User: What is the target, and where does the binder sit on it?

Expert: The target is a 14 kDa transcription factor from Bacillota, or possibly one domain of it. The site spans helices and adjoining loops, mixing charged and polar side chains with a few nonpolar ones. Every structure and outcome here is a model's prediction, not an experimental finding.

User: Here is the target: MKAGTITVPDTKRERCVILGEYIIDNEATVRSTAKVYGISKSTVHQDVTVRLAKVDPHLAGKVKEVLQKNKDERHIRGGLATKLKYQNGSK

And here is the starting nanobody: QLQLVESGGGLVQAGGSMRLSCAASRNFKPVEWGWHRQAPGKQRELVAKIVFLRIEYADSVKGRFTISRDNTKNTVYLQMNSLKVEDTAVYYCAAEDIRTDDEYWGQGTQVTVSS

Predicted structure:
Amino acid sequence: MKAGTITVPDTKRERCVILGEYIIDNEATVRSTAKVYGISKSTVHQDVTVRLAKVDPHLAGKVKEVLQKNKDERHIRGGLATKLKYQNGSK
Amino acid sequence: QLQLVESGGGLVQAGGSMRLSCAASRNFKPVEWGWHRQAPGKQRELVAKIVFLRIEYADSVKGRFTISRDNTKNTVYLQMNSLKVEDTAVYYCAAEDIRTDDEYWGQGTQVTVSS
């Protein structure tokens, strides 16, 4: 596949799909995704929950399932994670 | 129960080199590896980190320190060259999990640079 003959600015439409697919493929959190792409957590969250739902509702549904699964898994271990976070909470 | 285990610290003469290693006790999927240090009487500071393909260094160590990783061994390294007395500190390995945002910290390893 030949790429790069046209330089097109990333659109919010393309970005939300890219972020959504990344989250599904890696079972990633919003936070870790934001770190990978070097953008804010709020931007990732808005992209994959609000914008993606308008662009591709099926993909948005899959992302929602991944994010909920990650949240549930974190909650199960929440006591230890919360304790360690408070010990390092100044950062 | 994931643990990060640091090794390689100790006493070194100024101008010398030292390599720190940090291995995870189990497989996990890190989004970030980092080295931090805390000198006596100072706040803990970032020394170097890897997030995906990006590497960042504190200004004070640029050109002297190199962070690297071996994904097959769940291990991160810090090569420290041209060491100075002011590099004396406890060095901590840190990592963050891609799936859960869990943060892990090693117990720290002392690096002492003598003149």
């Amino acid at each position: 596949m030949k790429a790069g003959t046209i330089t097109v600015p990333d659109t919010k439409r393309e970005r939300c799909v890219i972020l959504g697919e990344y989250i599904i493929d890696n079972e990633a959190t919003v936070r870790s995704t934001a770190k990978v792409y070097g953008i804010s957590k709020s931007t990732v969250h808005q992209d994959v929950t609000v914008r993606l739902a308008k662009v591709d509702p099926h993909l948005a549904g899959k992302v929602k399932e991944v994010l909920q699964k990650n949240k549930d898994e974190r909650h199960i271990r929440g006591g230890l994670a919360t304790k360690l976070k408070y010990q390092n909470g100044s950062k | 129960q994931l643990q990060l285990v640091e090794s390689g610290g100790g006493l070194v003469q100024a101008g010398g080199s030292m390599r720190l290693s940090c291995a995870a006790s189990r497989n996990f999927k890190p989004v970030e590896w980092g080295w931090h240090r805390q000198a006596p009487g100072k706040q803990r500071e970032l020394v170097a980190k890897i997030v995906f393909l990006r590497i960042e260094y504190a200004d004070s160590v640029k050109g002297r320190f190199t962070i690297s990783r071996d994904n097959t061994k769940n291990t991160v390294y810090l090569q420290m060259n041209s060491l100075k007395v002011e590099d004396t500190a406890v060095y901590y390995c840190a990592a963050e999990d891609i799936r859960t945002d869990d943060e892990y910290w090693g117990q720290g390893t002392q690096v002492t640079v003598s003149s």

Numbering each chain sequentially, without an antibody scheme, how do they meet?

Expert: The binder's CDR1 and CDR2 loops lie against target Ser32, Lys35 and Val36. CDR3 runs past target Glu27, Ala28 and Thr29 and reaches charged residues including Glu73, Arg74 and Arg77. This nanobody is the initial working design, meaning the best so far, against which each step is compared.

User: With F52Y and E96I, does the binder become less sticky toward the target?

Expert: No, it is predicted to become stickier, and both edits enter the working design. Binder Tyr52 rests against target Val36, as phenylalanine does. Binder Ile96 gives up glutamate's salt bridges to target Arg31 and Lys35 and only grazes Lys35, while binder Ile98 gains contact with target Asn26. Salt bridges may not repay the cost of stripping water from a charge, but neither edit can be credited alone.

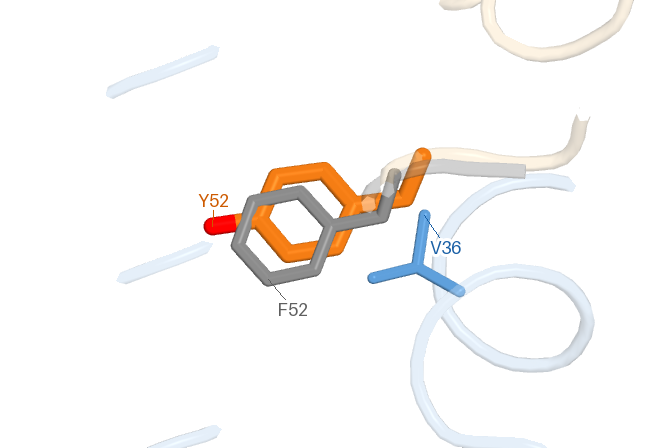
F52Y beside target Val36, with the old side chain gray, the new one orange and the target blue. The close-ups each come from a single predicted structure, whose polar contacts are dashed; only those that persist from model to model count as bonds in the text.

User: Up, down or flat: how do R54K and E103Y affect binding?

Expert: Flat, by prediction, so the working design stays. Binder Arg54 hydrogen-bonds to the backbone of target Lys35, whereas lysine merely brushes target Val36, Tyr37 and Gly38. Binder position 103 has no lasting contact either way. That hydrogen bond appears dispensable here.

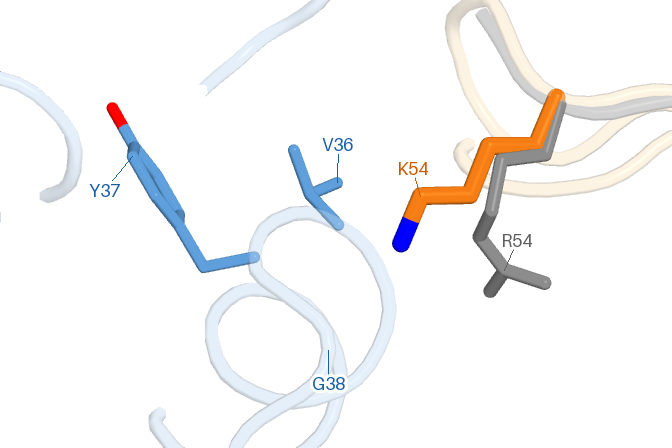
R54K near target Val36, Tyr37 and Gly38, with the old binder overlaid on the new pose.

User: Does a variant with E32D, I96R and R99G retain, exceed or fall short of the working design's binding?

Expert: It falls far short in the prediction, with no reliable placement on the target. The edits shorten binder Glu32, which pairs with target Lys35, and put a positive charge near that same lysine. They also remove binder Arg99's side chain, which bridges to target Glu27 and Glu73. Any of these could contribute.

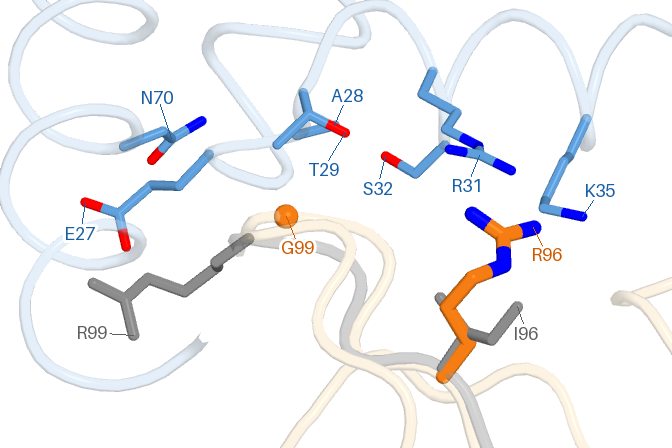
R99G and I96R overlaid on the earlier pose, near target Glu27, Arg31 and Lys35.

User: Do I98W, T100H and D101Q improve recognition of the target?

Expert: No, predicted recognition worsens sharply, and no dependable pose emerges. Binder Ile98 fits against target Asn26 and Ala28, where tryptophan may be too bulky. Binder Asp101 hydrogen-bonds to target Thr29 and pairs with target Arg74, using a charge glutamine lacks. Binder Thr100 has only glancing contacts to lose.

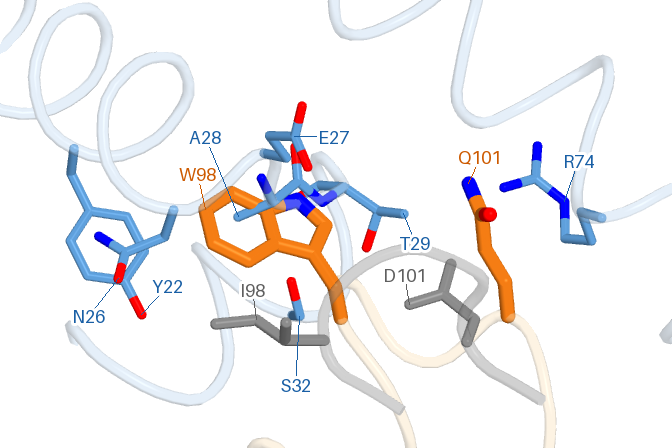
I98W and D101Q overlaid on the earlier pose, near target Ala28, Thr29 and Arg74.

User: Rate K29V, E32D and D101W as modifications to binding.

Expert: Very harmful, the model predicts, leaving the binder's position uncertain. Valine cannot reproduce binder Lys29's side-chain hydrogen bond to target Asn26, and binder Asp32 may not reach target Lys35. Tryptophan replaces binder Asp101's small acid with a large neutral ring, plausibly a poor match for target Arg31 and Arg74.

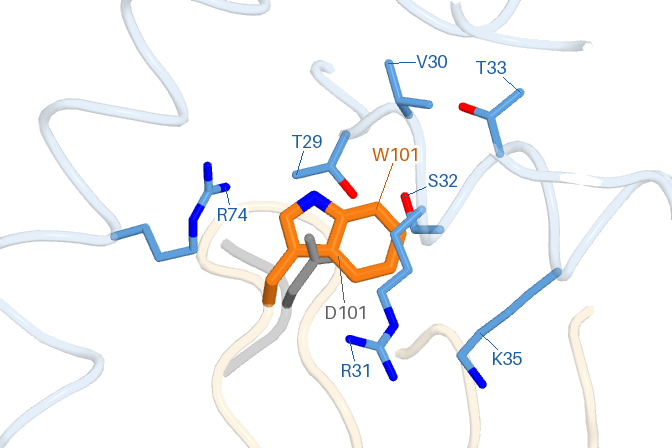
D101W overlaid on the earlier pose, near target Thr29, Arg31 and Arg74.

User: Are V31L and I96D harmful or helpful to the complex?

Expert: Harmful, by a wide predicted margin, with no trustworthy pose. Binder Val31 sits against target Ser32 and Lys35, where leucine may crowd the fit. An acid at binder position 96 looks suited to target Lys35, which isoleucine only skims, so charge matching alone does not explain this result.

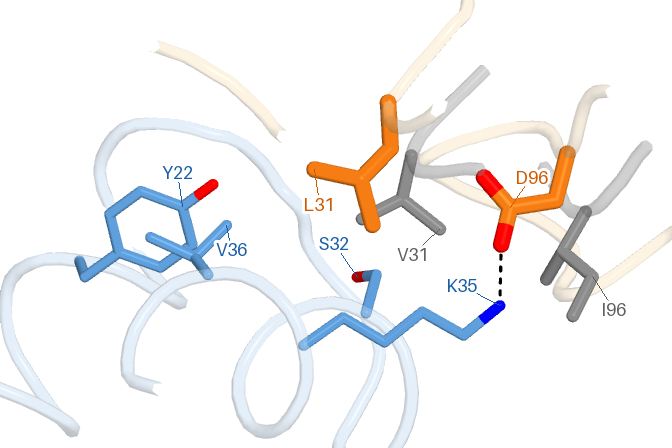
V31L and I96D near target Ser32, Lys35 and Val36.

User: With V51I and I98A, does the binder become less sticky?

Expert: Yes, it is predicted to be less sticky. Binder position 51 touches target Lys35 either way. Binder Ala98 keeps the backbone hydrogen bonds to target Thr29 and Ser32 but loses isoleucine's packing against Asn26 and Ala28, a plausible cost. Binder Lys29 also loses its bond to target Asn26, although binder Tyr52 gains contact with target Tyr22.

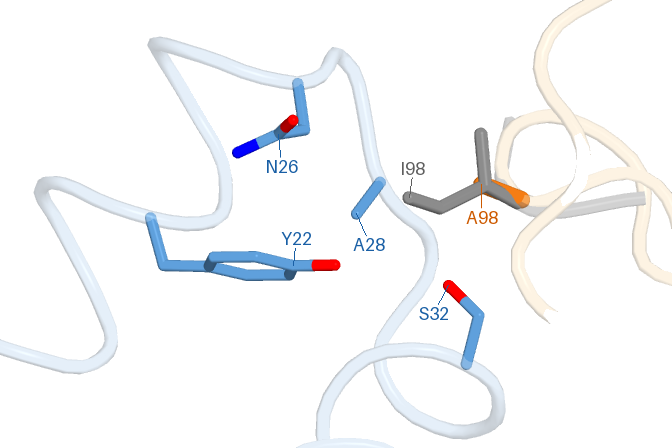
I98A near target Tyr22, Asn26, Ala28 and Ser32.

User: Is binding up, down or flat with R99L and D101L?

Expert: Steeply down, as modelled, and the new contacts cannot be trusted. Binder Arg99 pairs with target Glu27 and Glu73, and binder Asp101 with target Arg74. Leucines can form none of these salt bridges, which suggests that this charged stretch needs polar partners.

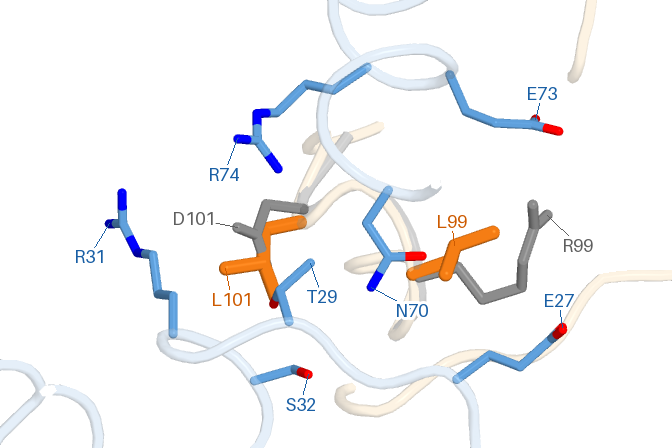
R99L and D101L overlaid on the earlier pose, near target Glu27, Glu73 and Arg74.

User: Does E32W with R54E retain, exceed or fall short of the working design's binding?

Expert: It falls far short in predicted binding and finds no convincing pose. Tryptophan removes the binder charge that pairs with target Lys35. Glutamate cannot donate binder Arg54's hydrogen bond to that lysine's backbone, and may repel the carbonyl oxygens there.

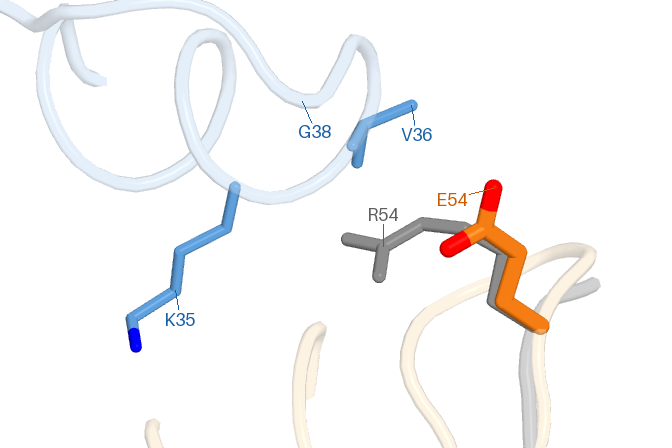
R54E overlaid on the earlier pose, near target Lys35, Val36 and Gly38.

User: Do R54Q and R99N confer improved recognition?

Expert: No, predicted recognition worsens. Binder Gln54 loses the bond to target Lys35 and just brushes Val36. Binder Asn99 hydrogen-bonds to the backbone of target Asn26 and Glu27, probably a poor exchange for arginine's salt bridges. Elsewhere, binder Tyr52 picks up target Ile6, and binder Lys29 loses its bond to target Asn26.

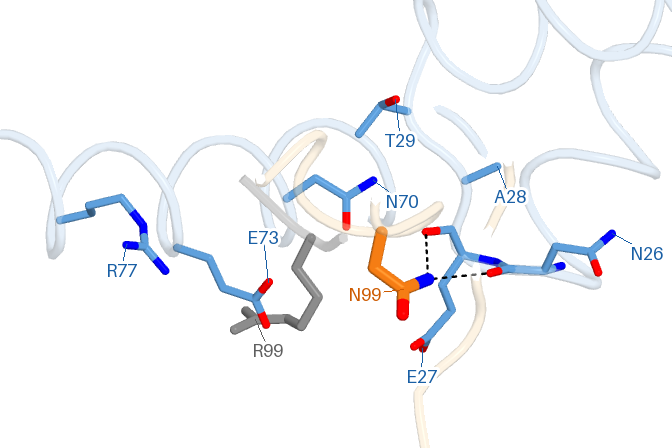
R99N near target Asn26, Glu27 and Glu73.

User: How would you rate L53D and I98T for binding?

Expert: Beneficial, according to the prediction, and both join the working design. Binder Asp53 lightly touches target Gly4, Thr5 and Ile6, where leucine has no stable contact. Binder Thr98 loses target Asn26 but keeps the packing against Ala28 and the backbone bonds, while binder Lys29 settles against target Asn26. Threonine branches like isoleucine, which may preserve the fit, but these contacts do not clearly explain the gain.

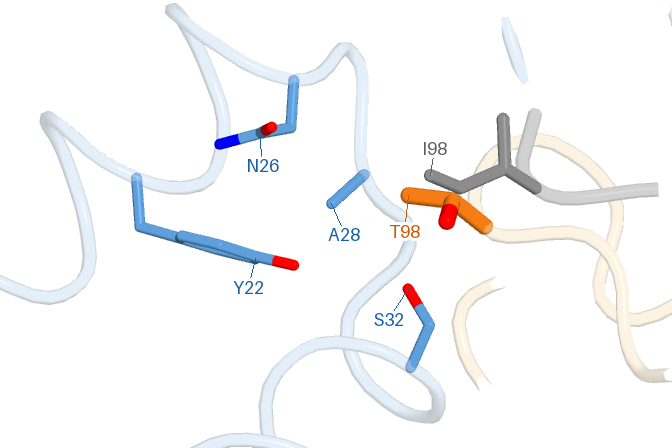
I98T near target Tyr22, Asn26, Ala28 and Ser32.

User: Do V51L and Y52F harm or help the complex?

Expert: Neither; they are predicted to be roughly neutral and are not carried forward. Binder position 51 still meets target Lys35. Binder Phe52 keeps target Val36 and trades Ile6 for Tyr22. Binder Lys29 and Arg54 lose their hydrogen bonds to target Asn26 and Lys35, respectively, suggesting that neither bond is essential.

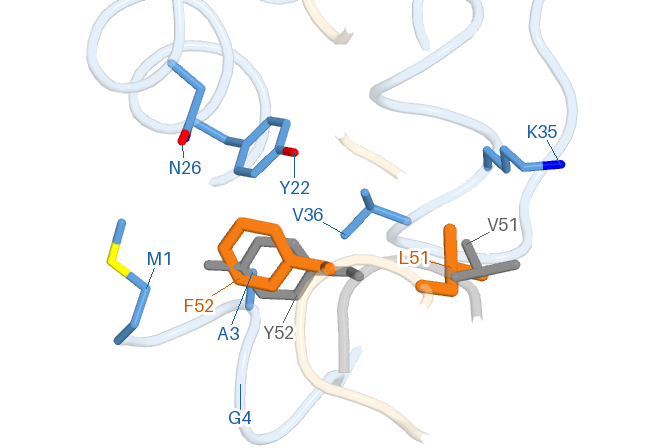
Y52F and V51L near target Tyr22, Lys35 and Val36.

User: Do K29Y, E32D and Y52F make the binder less sticky?

Expert: Yes, far less sticky in the prediction, with no settled pose. Y52F, beside target Ile6 and Val36, is tolerated in the previous step, so suspicion falls on the other edits. Tyrosine may fit poorly where binder Lys29 meets target Asn26, and shortening binder Glu32 may break its salt bridge to target Lys35.

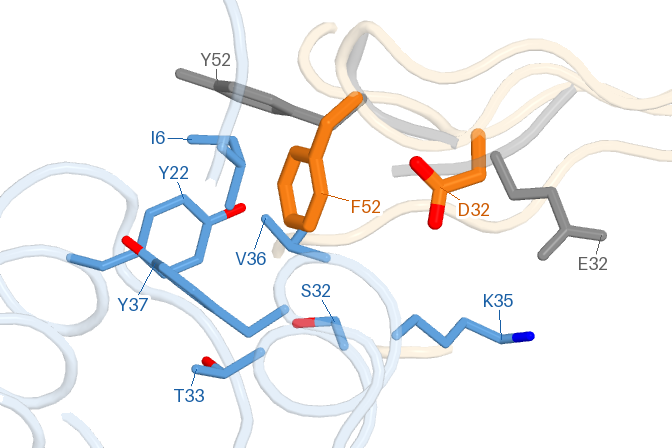
Y52F and E32D overlaid on the earlier pose, near target Ile6, Lys35 and Val36.

User: Up, down or flat for I96L with T100I?

Expert: Predicted binding goes down. Binder Leu96 presses against target Arg31 and Lys35, where isoleucine hardly touches, while binder Ile100 loses threonine's contact with target Arg77. The pose shifts: binder Thr98, Asp101 and Asp102 gain contacts with target Asn26, Arg31 and Arg74, respectively, and binder Lys29 lets go of target Asn26. Added contacts evidently need not mean a better fit.

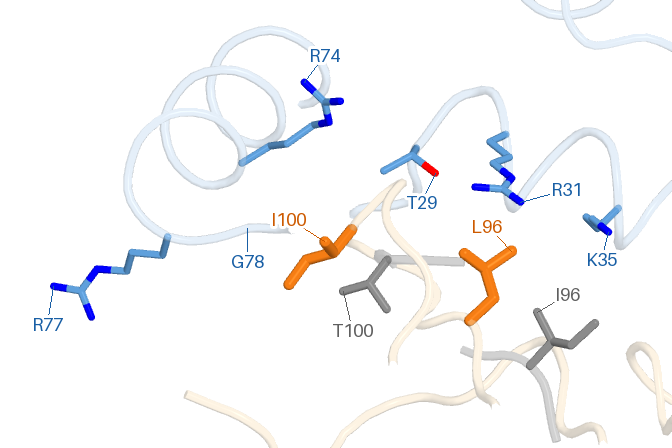
T100I and I96L near target Arg31, Lys35 and Arg77.

User: With V31P, R54T and R99K, does binding match, exceed or fall short of the working design's?

Expert: It is predicted to fall far short, without a reliable pose. Proline may distort the loop where binder Val31 meets target Ser32 and Lys35. Threonine probably lacks binder Arg54's reach to the target backbone. Lysine keeps binder Arg99's charge beside target Glu27, but changes the hydrogen-bonding geometry.

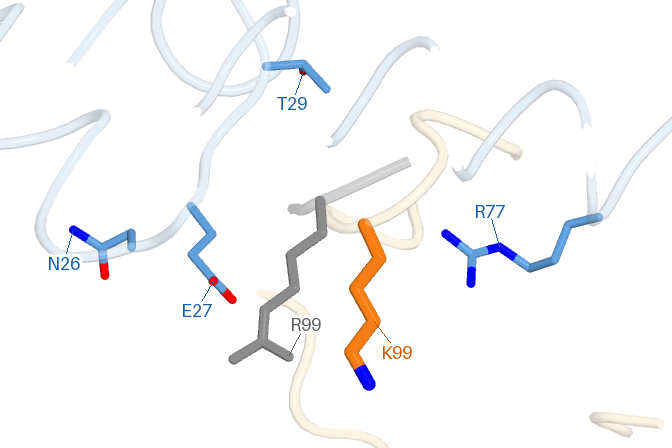
R99K overlaid on the earlier pose, near target Asn26, Glu27 and Arg77.

User: Is recognition improved by V31Q and R99H?

Expert: No, modelled recognition is much worse, and the binder's placement is unclear. Glutamine puts a longer, polar chain where binder Val31 nestles against target Ser32 and Lys35. Histidine is shorter than binder Arg99 and mostly uncharged, so it probably cannot sustain the salt bridge to target Glu27.

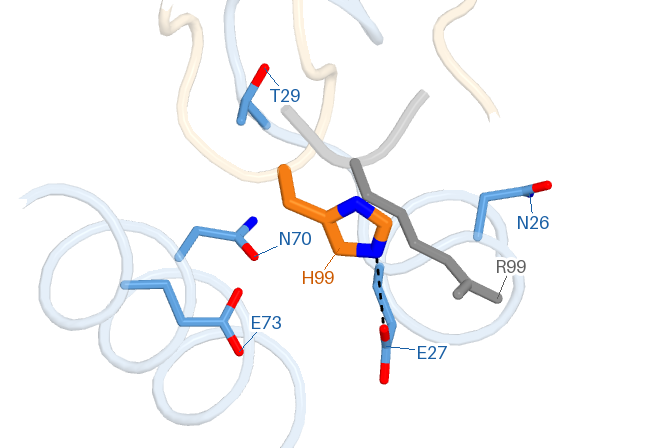
R99H near target Glu27, Asn70 and Glu73.

User: Rate R54Y and D101Y for their effect on binding.

Expert: Strongly harmful, the prediction says, with no credible pose. Binder Arg54 bonds to the backbone of target Lys35 and Val36, and binder Asp101 tucks against target Thr29 and Arg31. Aromatic rings may be too bulky for either spot, and D101Y also removes an acid from a basic neighborhood.

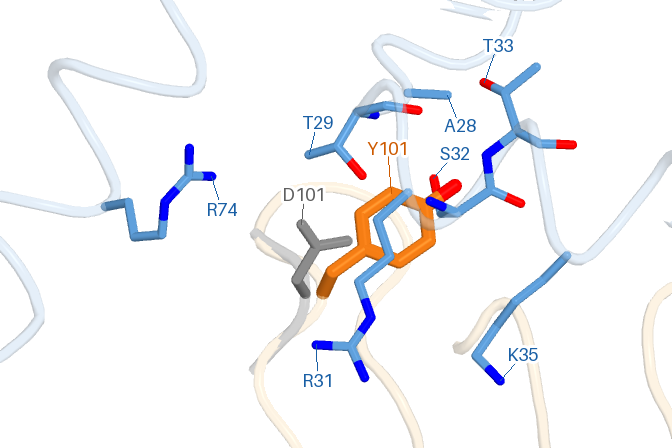
D101Y overlaid on the earlier pose, near target Thr29, Arg31 and Arg74.

User: Are V51I, Y52G and T98I harmful or helpful to the complex?

Expert: Helpful, as computed, and all three enter the working design. Binder Ile51 keeps the contact with target Lys35, while binder Gly52 gives up the ring's packing against target Ile6 and Val36. Binder Ile98 retains threonine's contacts and adds packing against target Tyr22 and Ser32, and binder Asp101 gains a hydrogen bond to that serine. A snugger CDR3 may outweigh the lost ring, though no edit is isolated.

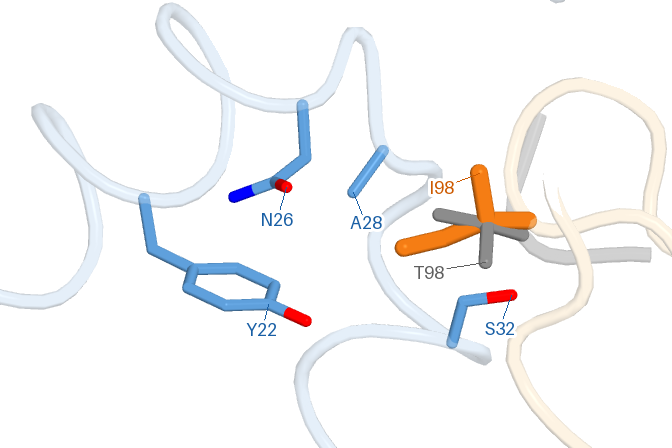
T98I near target Tyr22, Ala28 and Ser32.

User: With K29N and T100R, does the binder become less sticky?

Expert: Yes, predicted stickiness drops greatly. Binder Asn29 loses lysine's faint contacts with target Asp25 and Asn26. Binder Arg100, like threonine, only skims target Thr29, Glu73 and Arg74. The pose shifts, and binder Asp101 loses its bond to target Ser32. Extra positive charge near the target's arginines could be responsible.

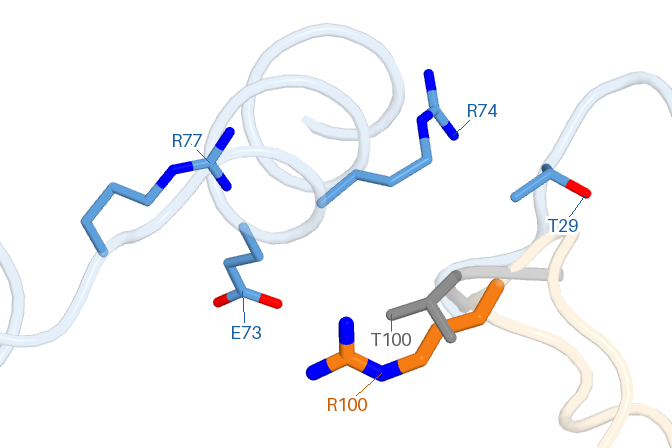
T100R near target Thr29, Glu73, Arg74 and Arg77.

User: Which design is best overall?

Expert: The working design from the V51I, Y52G and T98I step: QLQLVESGGGLVQAGGSMRLSCAASRNFKPVEWGWHRQAPGKQRELVAKIIGDRIEYADSVKGRFTISRDNTKNTVYLQMNSLKVEDTAVYYCAAIDIRTDDEYWGQGTQVTVSS

It differs from the start by V51I, F52G, L53D and E96I. Its predicted binding is far better, and its interface is modelled with confidence.

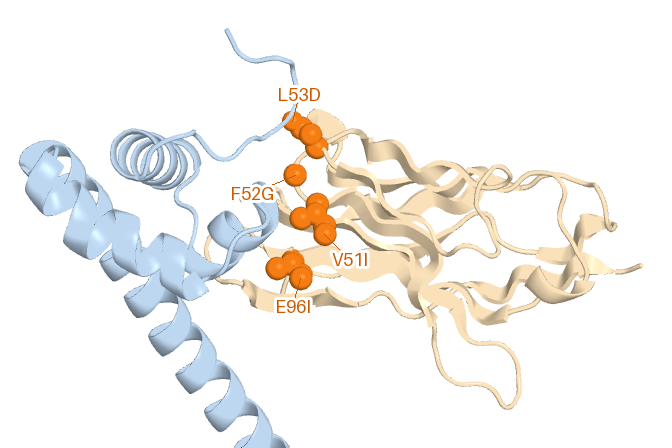
The final complex, with the target pale blue, the binder pale orange and side chains that differ from the start as orange spheres.

User: What does this target want from a binder?

Expert: The predictions favor a CDR3 that hydrogen-bonds through its backbone to target Thr29 and Ser32, with a medium, branched residue at binder position 98 against target Ala28. Isoleucine and threonine both serve. They also favor binder Arg99 beside target Glu27 and Glu73, and the small acid Asp101 among target Thr29, Arg31 and Arg74. Binder Asp102 pairs with target Arg77 but is never varied.

Around target Ser32 and Lys35, the favored binder residues are compact Val31, the longer acid Glu32, an aliphatic residue at 51 and Ile96. Arginine or lysine suits binder position 54, and position 52 needs no ring.

The predictions argue against shortening binder Glu32, replacing Val31, Arg99 or Asp101, putting alanine or tryptophan at 98, or placing arginine at 100. Because every step combines edits, each of these preferences remains an inference.